# Side-chain changes in a nanobody against the rhodanese domain of dual specificity protein phosphatase 10

The target is the rhodanese domain of human dual specificity protein phosphatase 10, a regulator of MAP kinases. The site spans hydrophobic strand residues and the helices and loops around them, which carry many polar and charged groups.

Target sequence: PSQGPVIIDCRPFMEYNKSHIQGAVHINCADKISRRRLQQGKITVLDLISCREGKDSFKRIFSKEIIVYDENTNEPSRVMPSQPLHIVLESLKREGKEPLVLKGGLSSFKQNHENLCD

Starting nanobody sequence: EVQLVESGGGLVQPGGSLRLSCAASGFTSNIIHVGWFRQAPGQEREFVALISIRSGSTDYSDSAKGRFTISRDNAKNTVYLQMNSLKPEDTGVYFCAAFERFSEGGYNVVHFYWGQGTQVTVSS

Predicted starting complex, target first:
Amino acid sequence: PSQGPVIIDCRPFMEYNKSHIQGAVHINCADKISRRRLQQGKITVLDLISCREGKDSFKRIFSKEIIVYDENTNEPSRVMPSQPLHIVLESLKREGKEPLVLKGGLSSFKQNHENLCD
Amino acid sequence: EVQLVESGGGLVQPGGSLRLSCAASGFTSNIIHVGWFRQAPGQEREFVALISIRSGSTDYSDSAKGRFTISRDNAKNTVYLQMNSLKPEDTGVYFCAAFERFSEGGYNVVHFYWGQGTQVTVSS
């Protein structure tokens, strides 16, 4: 949505489709060739956003923070360089953005929610 | 660690108003945003409103715009959600969330703290 942080889901599309943080934009990073092109700077994060609405949301960034998540990463510095989260974070930084990583990913986000409902 | 306590929920008629409060305690200096989310039975938790602690900037979901107002009282470490013109579809458990920012190995990381939730029921 319009003025809050842009939230990017780096997980495979099937997992995104099953469940994701409301308003999160999916980035299609499942393809090895796309990941390599992103690493090389030949394409941008915008190019890998899966849907038109997500592309439009991403384009409206003008002071918004960008939050990126995967399934369960707590420590982004320990993620292998070939992993989607690492590649997306480094690409956003190269584009002049200041991404924030959601600690513990979607799994941690949901866990806190379940504790509140019981 | 940050702890959040919501209050102000209840039963209200359609068209009525409620004001929710989210009181934060613990080490709050790294909190950058506070927001409200809600969950109806059988649904995923959905965004309602967000306020940036430093700038005071706000954001709202499409369903909340024009009816809800998020605000803060820095002296009390409390964030409010004023809900007007309530509709049955606003019924649900309303959760406060706080976003804590920190550094890990050269990356910026955010962690969410959630309150326990407060029930809002809009029914005649």

All structures and outcomes here are computational predictions of binding, not measurements. Residues are numbered sequentially along each chain, without an antibody numbering scheme. Each candidate is made from and compared with the best design so far, called the parent.

## Leucine in place of Val109

The calculation is indifferent to leucine in place of Val109, in the binder's CDR3. Valine rests against target Pro76 and Lys103, and the longer leucine also reaches target Val101. Nearby CDR3 contacts with target Leu100 and Lys103 are lost, which may offset that gain. Valine stays.

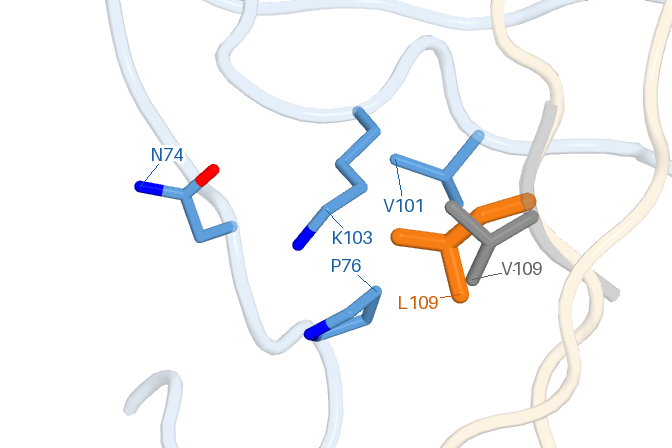
Leucine (orange) in place of Val109 (gray), with target Pro76, Val101 and Lys103 in blue. Throughout, dashed lines are the polar contacts of just the one model drawn; the text follows the consensus of the predictions, so the two can differ.

## Lysine in place of Arg101

Lysine in place of Arg101, in CDR3, is neither favored nor disfavored. Both side chains lie against target Leu100, suggesting that either aliphatic stem can supply this contact. The parent keeps arginine.

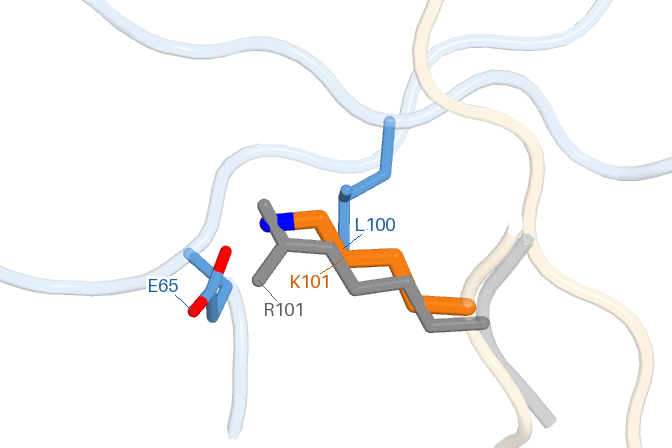
Lysine in place of Arg101, with target Glu65 and Leu100.

## Histidine in place of Glu104

Histidine in place of Glu104, in CDR3, is disfavored by the calculation. Although the glutamate lies against the like-charged target Glu75, it hydrogen bonds to the side chain and backbone of target Ser77. The histidine candidate cannot be placed reliably, so its contacts offer no explanation. Glutamate is retained.

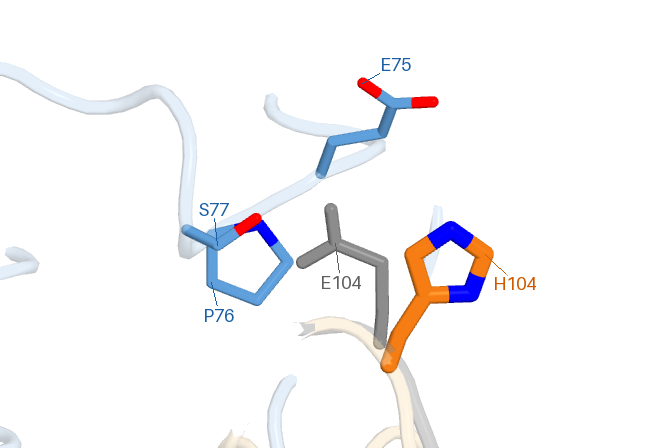
Histidine in place of Glu104, with target Glu75, Pro76 and Ser77.

## Asparagine in place of Asp59

With asparagine in place of Asp59, in CDR2, the candidate is favored and becomes the parent. Aspartate hydrogen bonds to target Ser2 and to the backbone of target Gln3 and Gly4. The neutral amide still lies against Gln3 and Gly4 but gives up those bonds, so the contacts do not account for the improvement.

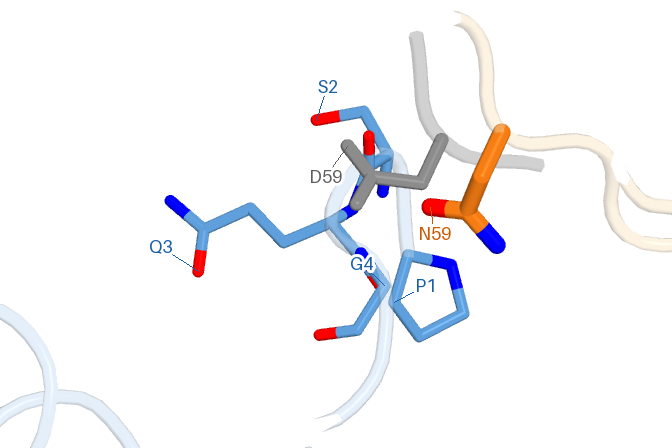
Asparagine in place of Asp59, with target Ser2, Gln3 and Gly4.

## Histidine in place of Tyr107

Histidine in place of Tyr107, in CDR3, is slightly disfavored and is not kept. Tyrosine sits against target Pro76, Ser77 and Leu89 and hydrogen bonds to target His86 and Glu90. In a shifted pose, histidine retains only Pro76 and Ser77 and finds a hydrogen bond to target Lys93. The smaller ring appears to be a partial substitute.

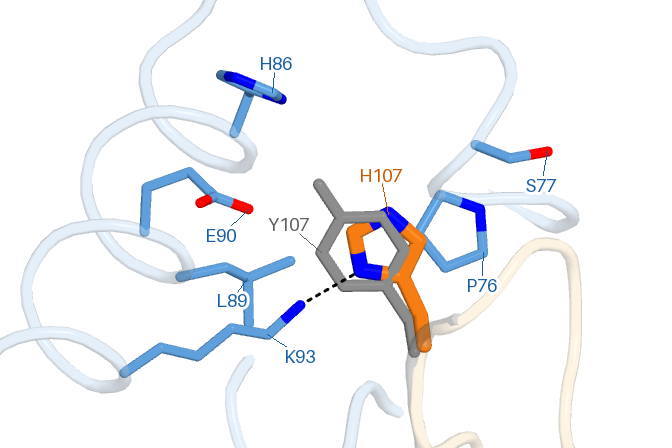
Histidine in place of Tyr107, with target Pro76, His86, Leu89, Glu90 and Lys93.

## Leucine in place of Glu104

Putting leucine in place of Glu104 gives a slightly disfavored candidate. Leucine still touches target Glu75 and removes the pairing of like charges, but it cannot hydrogen bond to target Ser77. Relieving the repulsion seems insufficient to improve this position, and the parent stands.

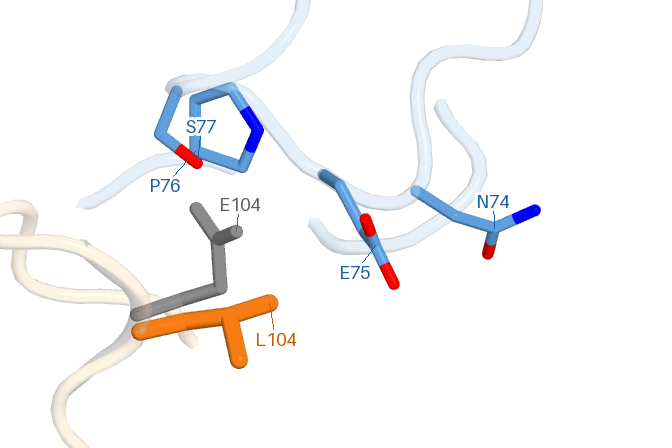
Leucine in place of Glu104, with target Glu75, Pro76 and Ser77.

## Glutamate in place of Asn59

Glutamate in place of Asn59 is disfavored by the calculation. The longer, charged side chain leaves target Gln3 and Gly4 and hydrogen bonds to target Ser63. The binder shifts, and its His33 loses a hydrogen bond to target Glu65. The rearrangement may cost more than the new contacts return. Asparagine stays.

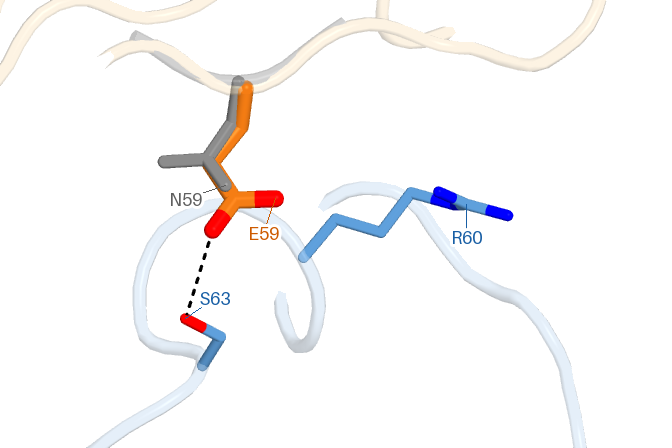
Glutamate in place of Asn59, with target Arg60 and Ser63 and the old binder laid onto the new pose.

## Methionine in place of Phe112

Methionine in place of Phe112, in CDR3, is favored and is carried forward. Both residues contact target Leu102 and Phe109. A flexible thioether chain may fit this hydrophobic surface more easily than a rigid ring, though the unchanged contacts leave the reason open.

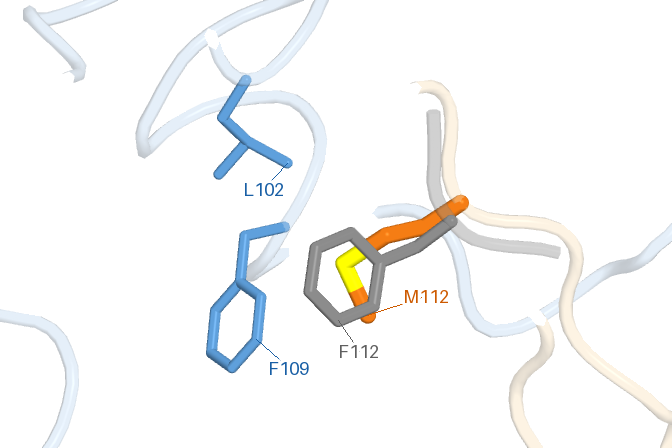
Methionine in place of Phe112, with target Leu102 and Phe109.

## Phenylalanine in place of Asn108

For phenylalanine in place of Asn108, in CDR3, the calculation shows no clear preference. Either residue lies against target Leu100 and pairs with target Val101 through a backbone hydrogen bond. That bond needs no particular side chain, which may explain the tolerance. The parent keeps asparagine.

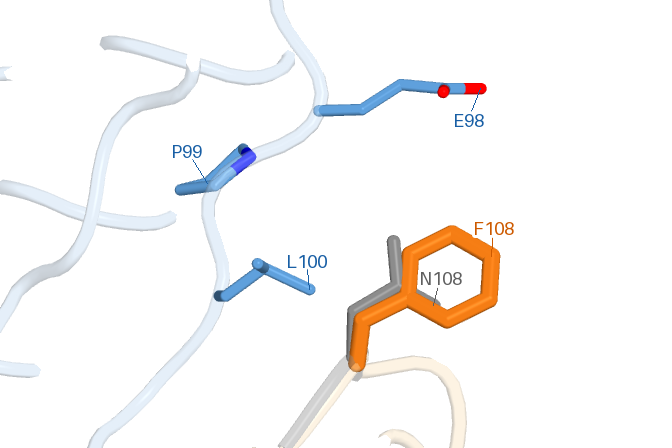
Phenylalanine in place of Asn108, with target Glu98, Pro99 and Leu100.

## Tyrosine in place of Glu104

The candidate with tyrosine in place of Glu104 is disfavored and set aside. The ring meets target Glu75 without replacing the hydrogen bonds to target Ser77. The pose also moves, separating binder Phe102 from target Lys103 and breaking the bond from binder His33 to target Glu65. A bulky ring may be hard to accommodate here.

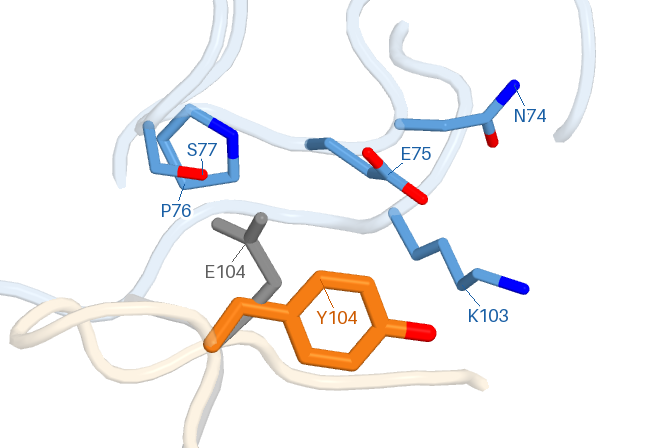
Tyrosine in place of Glu104, with target Glu75, Ser77 and Lys103.

## Serine in place of Tyr107 and leucine in place of Val109

Together, serine in place of Tyr107 and leucine in place of Val109 are strongly disfavored. Serine reaches only target Pro76, giving up tyrosine's contacts with Ser77, His86, Leu89 and Glu90. Leucine again adds target Val101, while the pose shifts and binder Val110 loses target Leu102. Since leucine alone made little difference in an earlier parent, loss of the tyrosine is the likelier cause, although serine is not tested alone. Neither change is kept.

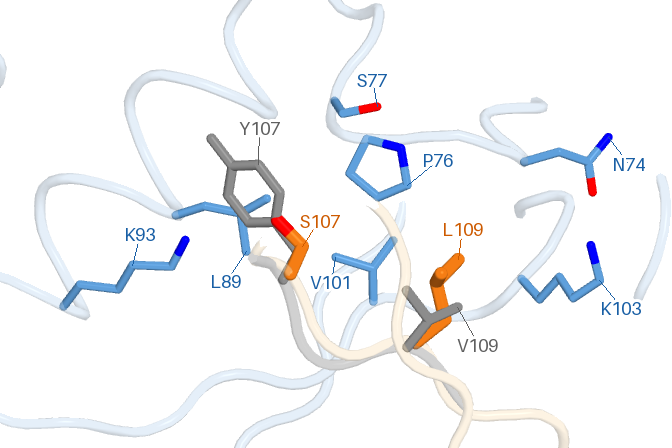
Serine in place of Tyr107 and leucine in place of Val109, with target Pro76, Leu89, Val101 and Lys103.

## Valine in place of His33 and arginine in place of Ser52

Valine in place of His33, in CDR1, combined with arginine in place of Ser52, in CDR2, is favored by the calculation. Histidine hydrogen bonds to target Glu65, and serine has no consistent target partner. In the new, shifted pose, valine rests against Glu65, while arginine forms a salt bridge with it and hydrogen bonds to the backbone of target Ser63. Charge pairing is a plausible source of the gain, but the two contributions cannot be separated. Both changes pass to the new parent.

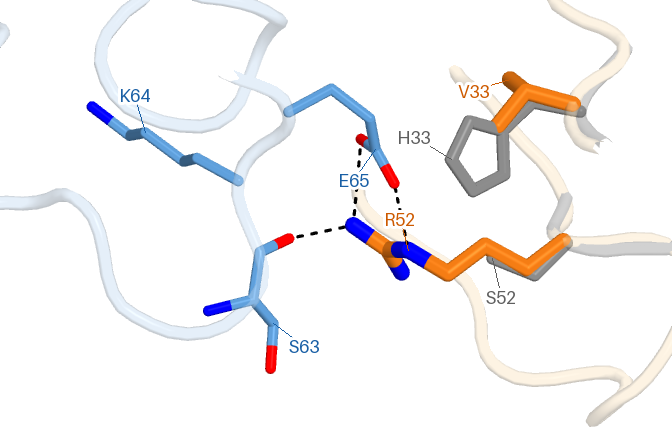
Valine in place of His33 and arginine in place of Ser52, with target Ser63, Lys64 and Glu65 and the old binder laid onto the new pose.

## Valine in place of Glu104

Valine in place of Glu104 comes out about level with the parent. Glutamate's contacts with target Glu75, Pro76 and Ser77 disappear, and valine makes no lasting contact of its own. The backbone of binder Gly106 gains a hydrogen bond to target Lys93. The Ser77 bonds thus look dispensable in this parent, and the results for histidine, leucine and tyrosine may partly reflect their greater size than valine. Glutamate remains.

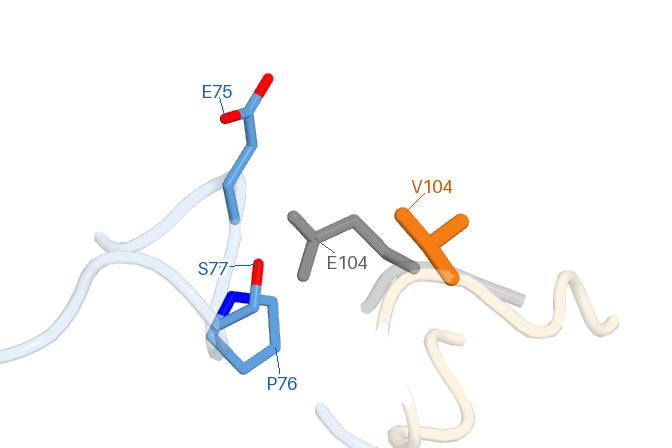
Valine in place of Glu104, with target Glu75, Pro76 and Ser77.

## Aspartate in place of Asn59

Restoring aspartate in place of Asn59 is neither favored nor disfavored. In this parent asparagine hydrogen bonds to the backbone of target Gln3, whereas aspartate sits near the like-charged target Glu65. New contacts from binder Ile32 to target Leu100 and binder Asp62 to target Gln3 may compensate. Asparagine is kept, but its earlier advantage appears to depend on the surrounding design.

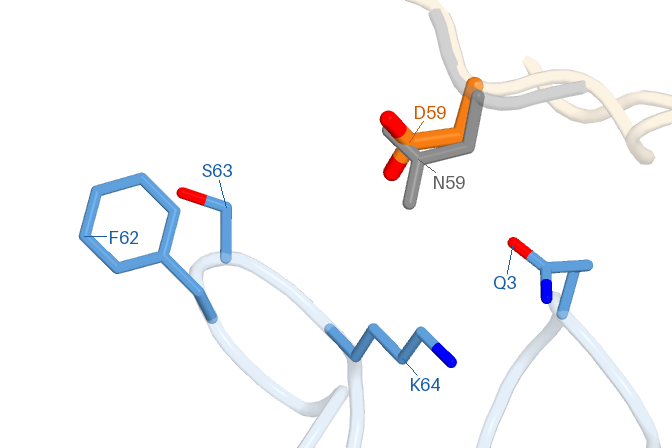
Aspartate in place of Asn59, with target Gln3, Phe62, Ser63 and Lys64.

## Tyrosine in place of Arg52 and isoleucine in place of Asn108

A candidate with tyrosine in place of Arg52 and isoleucine in place of Asn108 is strongly disfavored. Tyrosine only grazes target Pro5 and Glu65, losing the salt bridge and the bond to target Ser63. The pose shifts, and binder Val33 also leaves Glu65. Isoleucine preserves the contacts with target Leu100 and Val101, which points to position 52 as the likelier cause without isolating it. The parent is unchanged.

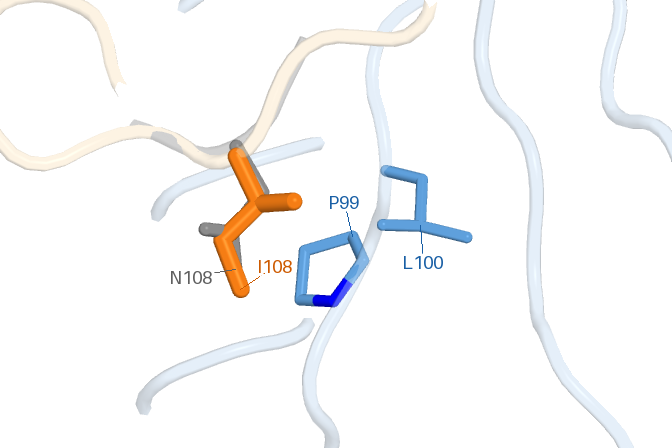
Isoleucine in place of Asn108, with target Pro99 and Leu100.

## The design with Val33, Arg52, Asn59 and Met112

The best design overall carries valine in place of His33, arginine in place of Ser52, asparagine in place of Asp59 and methionine in place of Phe112. The calculation strongly favors it over the start, and its interface is predicted with confidence.

Final nanobody sequence: EVQLVESGGGLVQPGGSLRLSCAASGFTSNIIVVGWFRQAPGQEREFVALIRIRSGSTNYSDSAKGRFTISRDNAKNTVYLQMNSLKPEDTGVYFCAAFERFSEGGYNVVHMYWGQGTQVTVSS

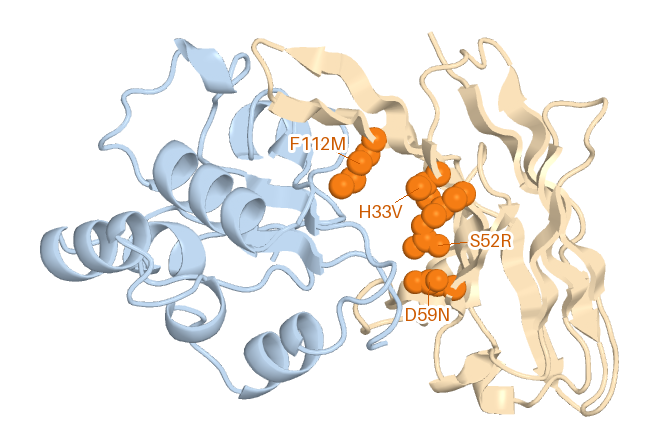
The whole final complex, with the target pale blue, the binder pale orange and the side chains that differ from the start as orange spheres.

## What the predictions favor

CDR3 carries much of the modelled interface. Binder residues 108 and 110 pair with the backbone of target Val101 and Lys103, while binder Val110 and Met112 cover target Ile67 and Leu102. The predictions favor methionine over phenylalanine at binder position 112, and tyrosine at 107, where it combines packing with hydrogen bonds to target His86 and Glu90. Lysine at 101, phenylalanine at 108 and leucine at 109 are each tolerated without benefit.

Outside CDR3, the predictions favor a small hydrophobic residue at 33 together with a long, positive one at 52, here valine and arginine, facing target Glu65. At 59, neutral asparagine matches or betters aspartate. The changes to avoid are glutamate at 59, histidine or tyrosine at 104 and, more mildly, leucine at 104 or histidine at 107. Most disfavored are the paired changes that remove binder Tyr107 or Arg52.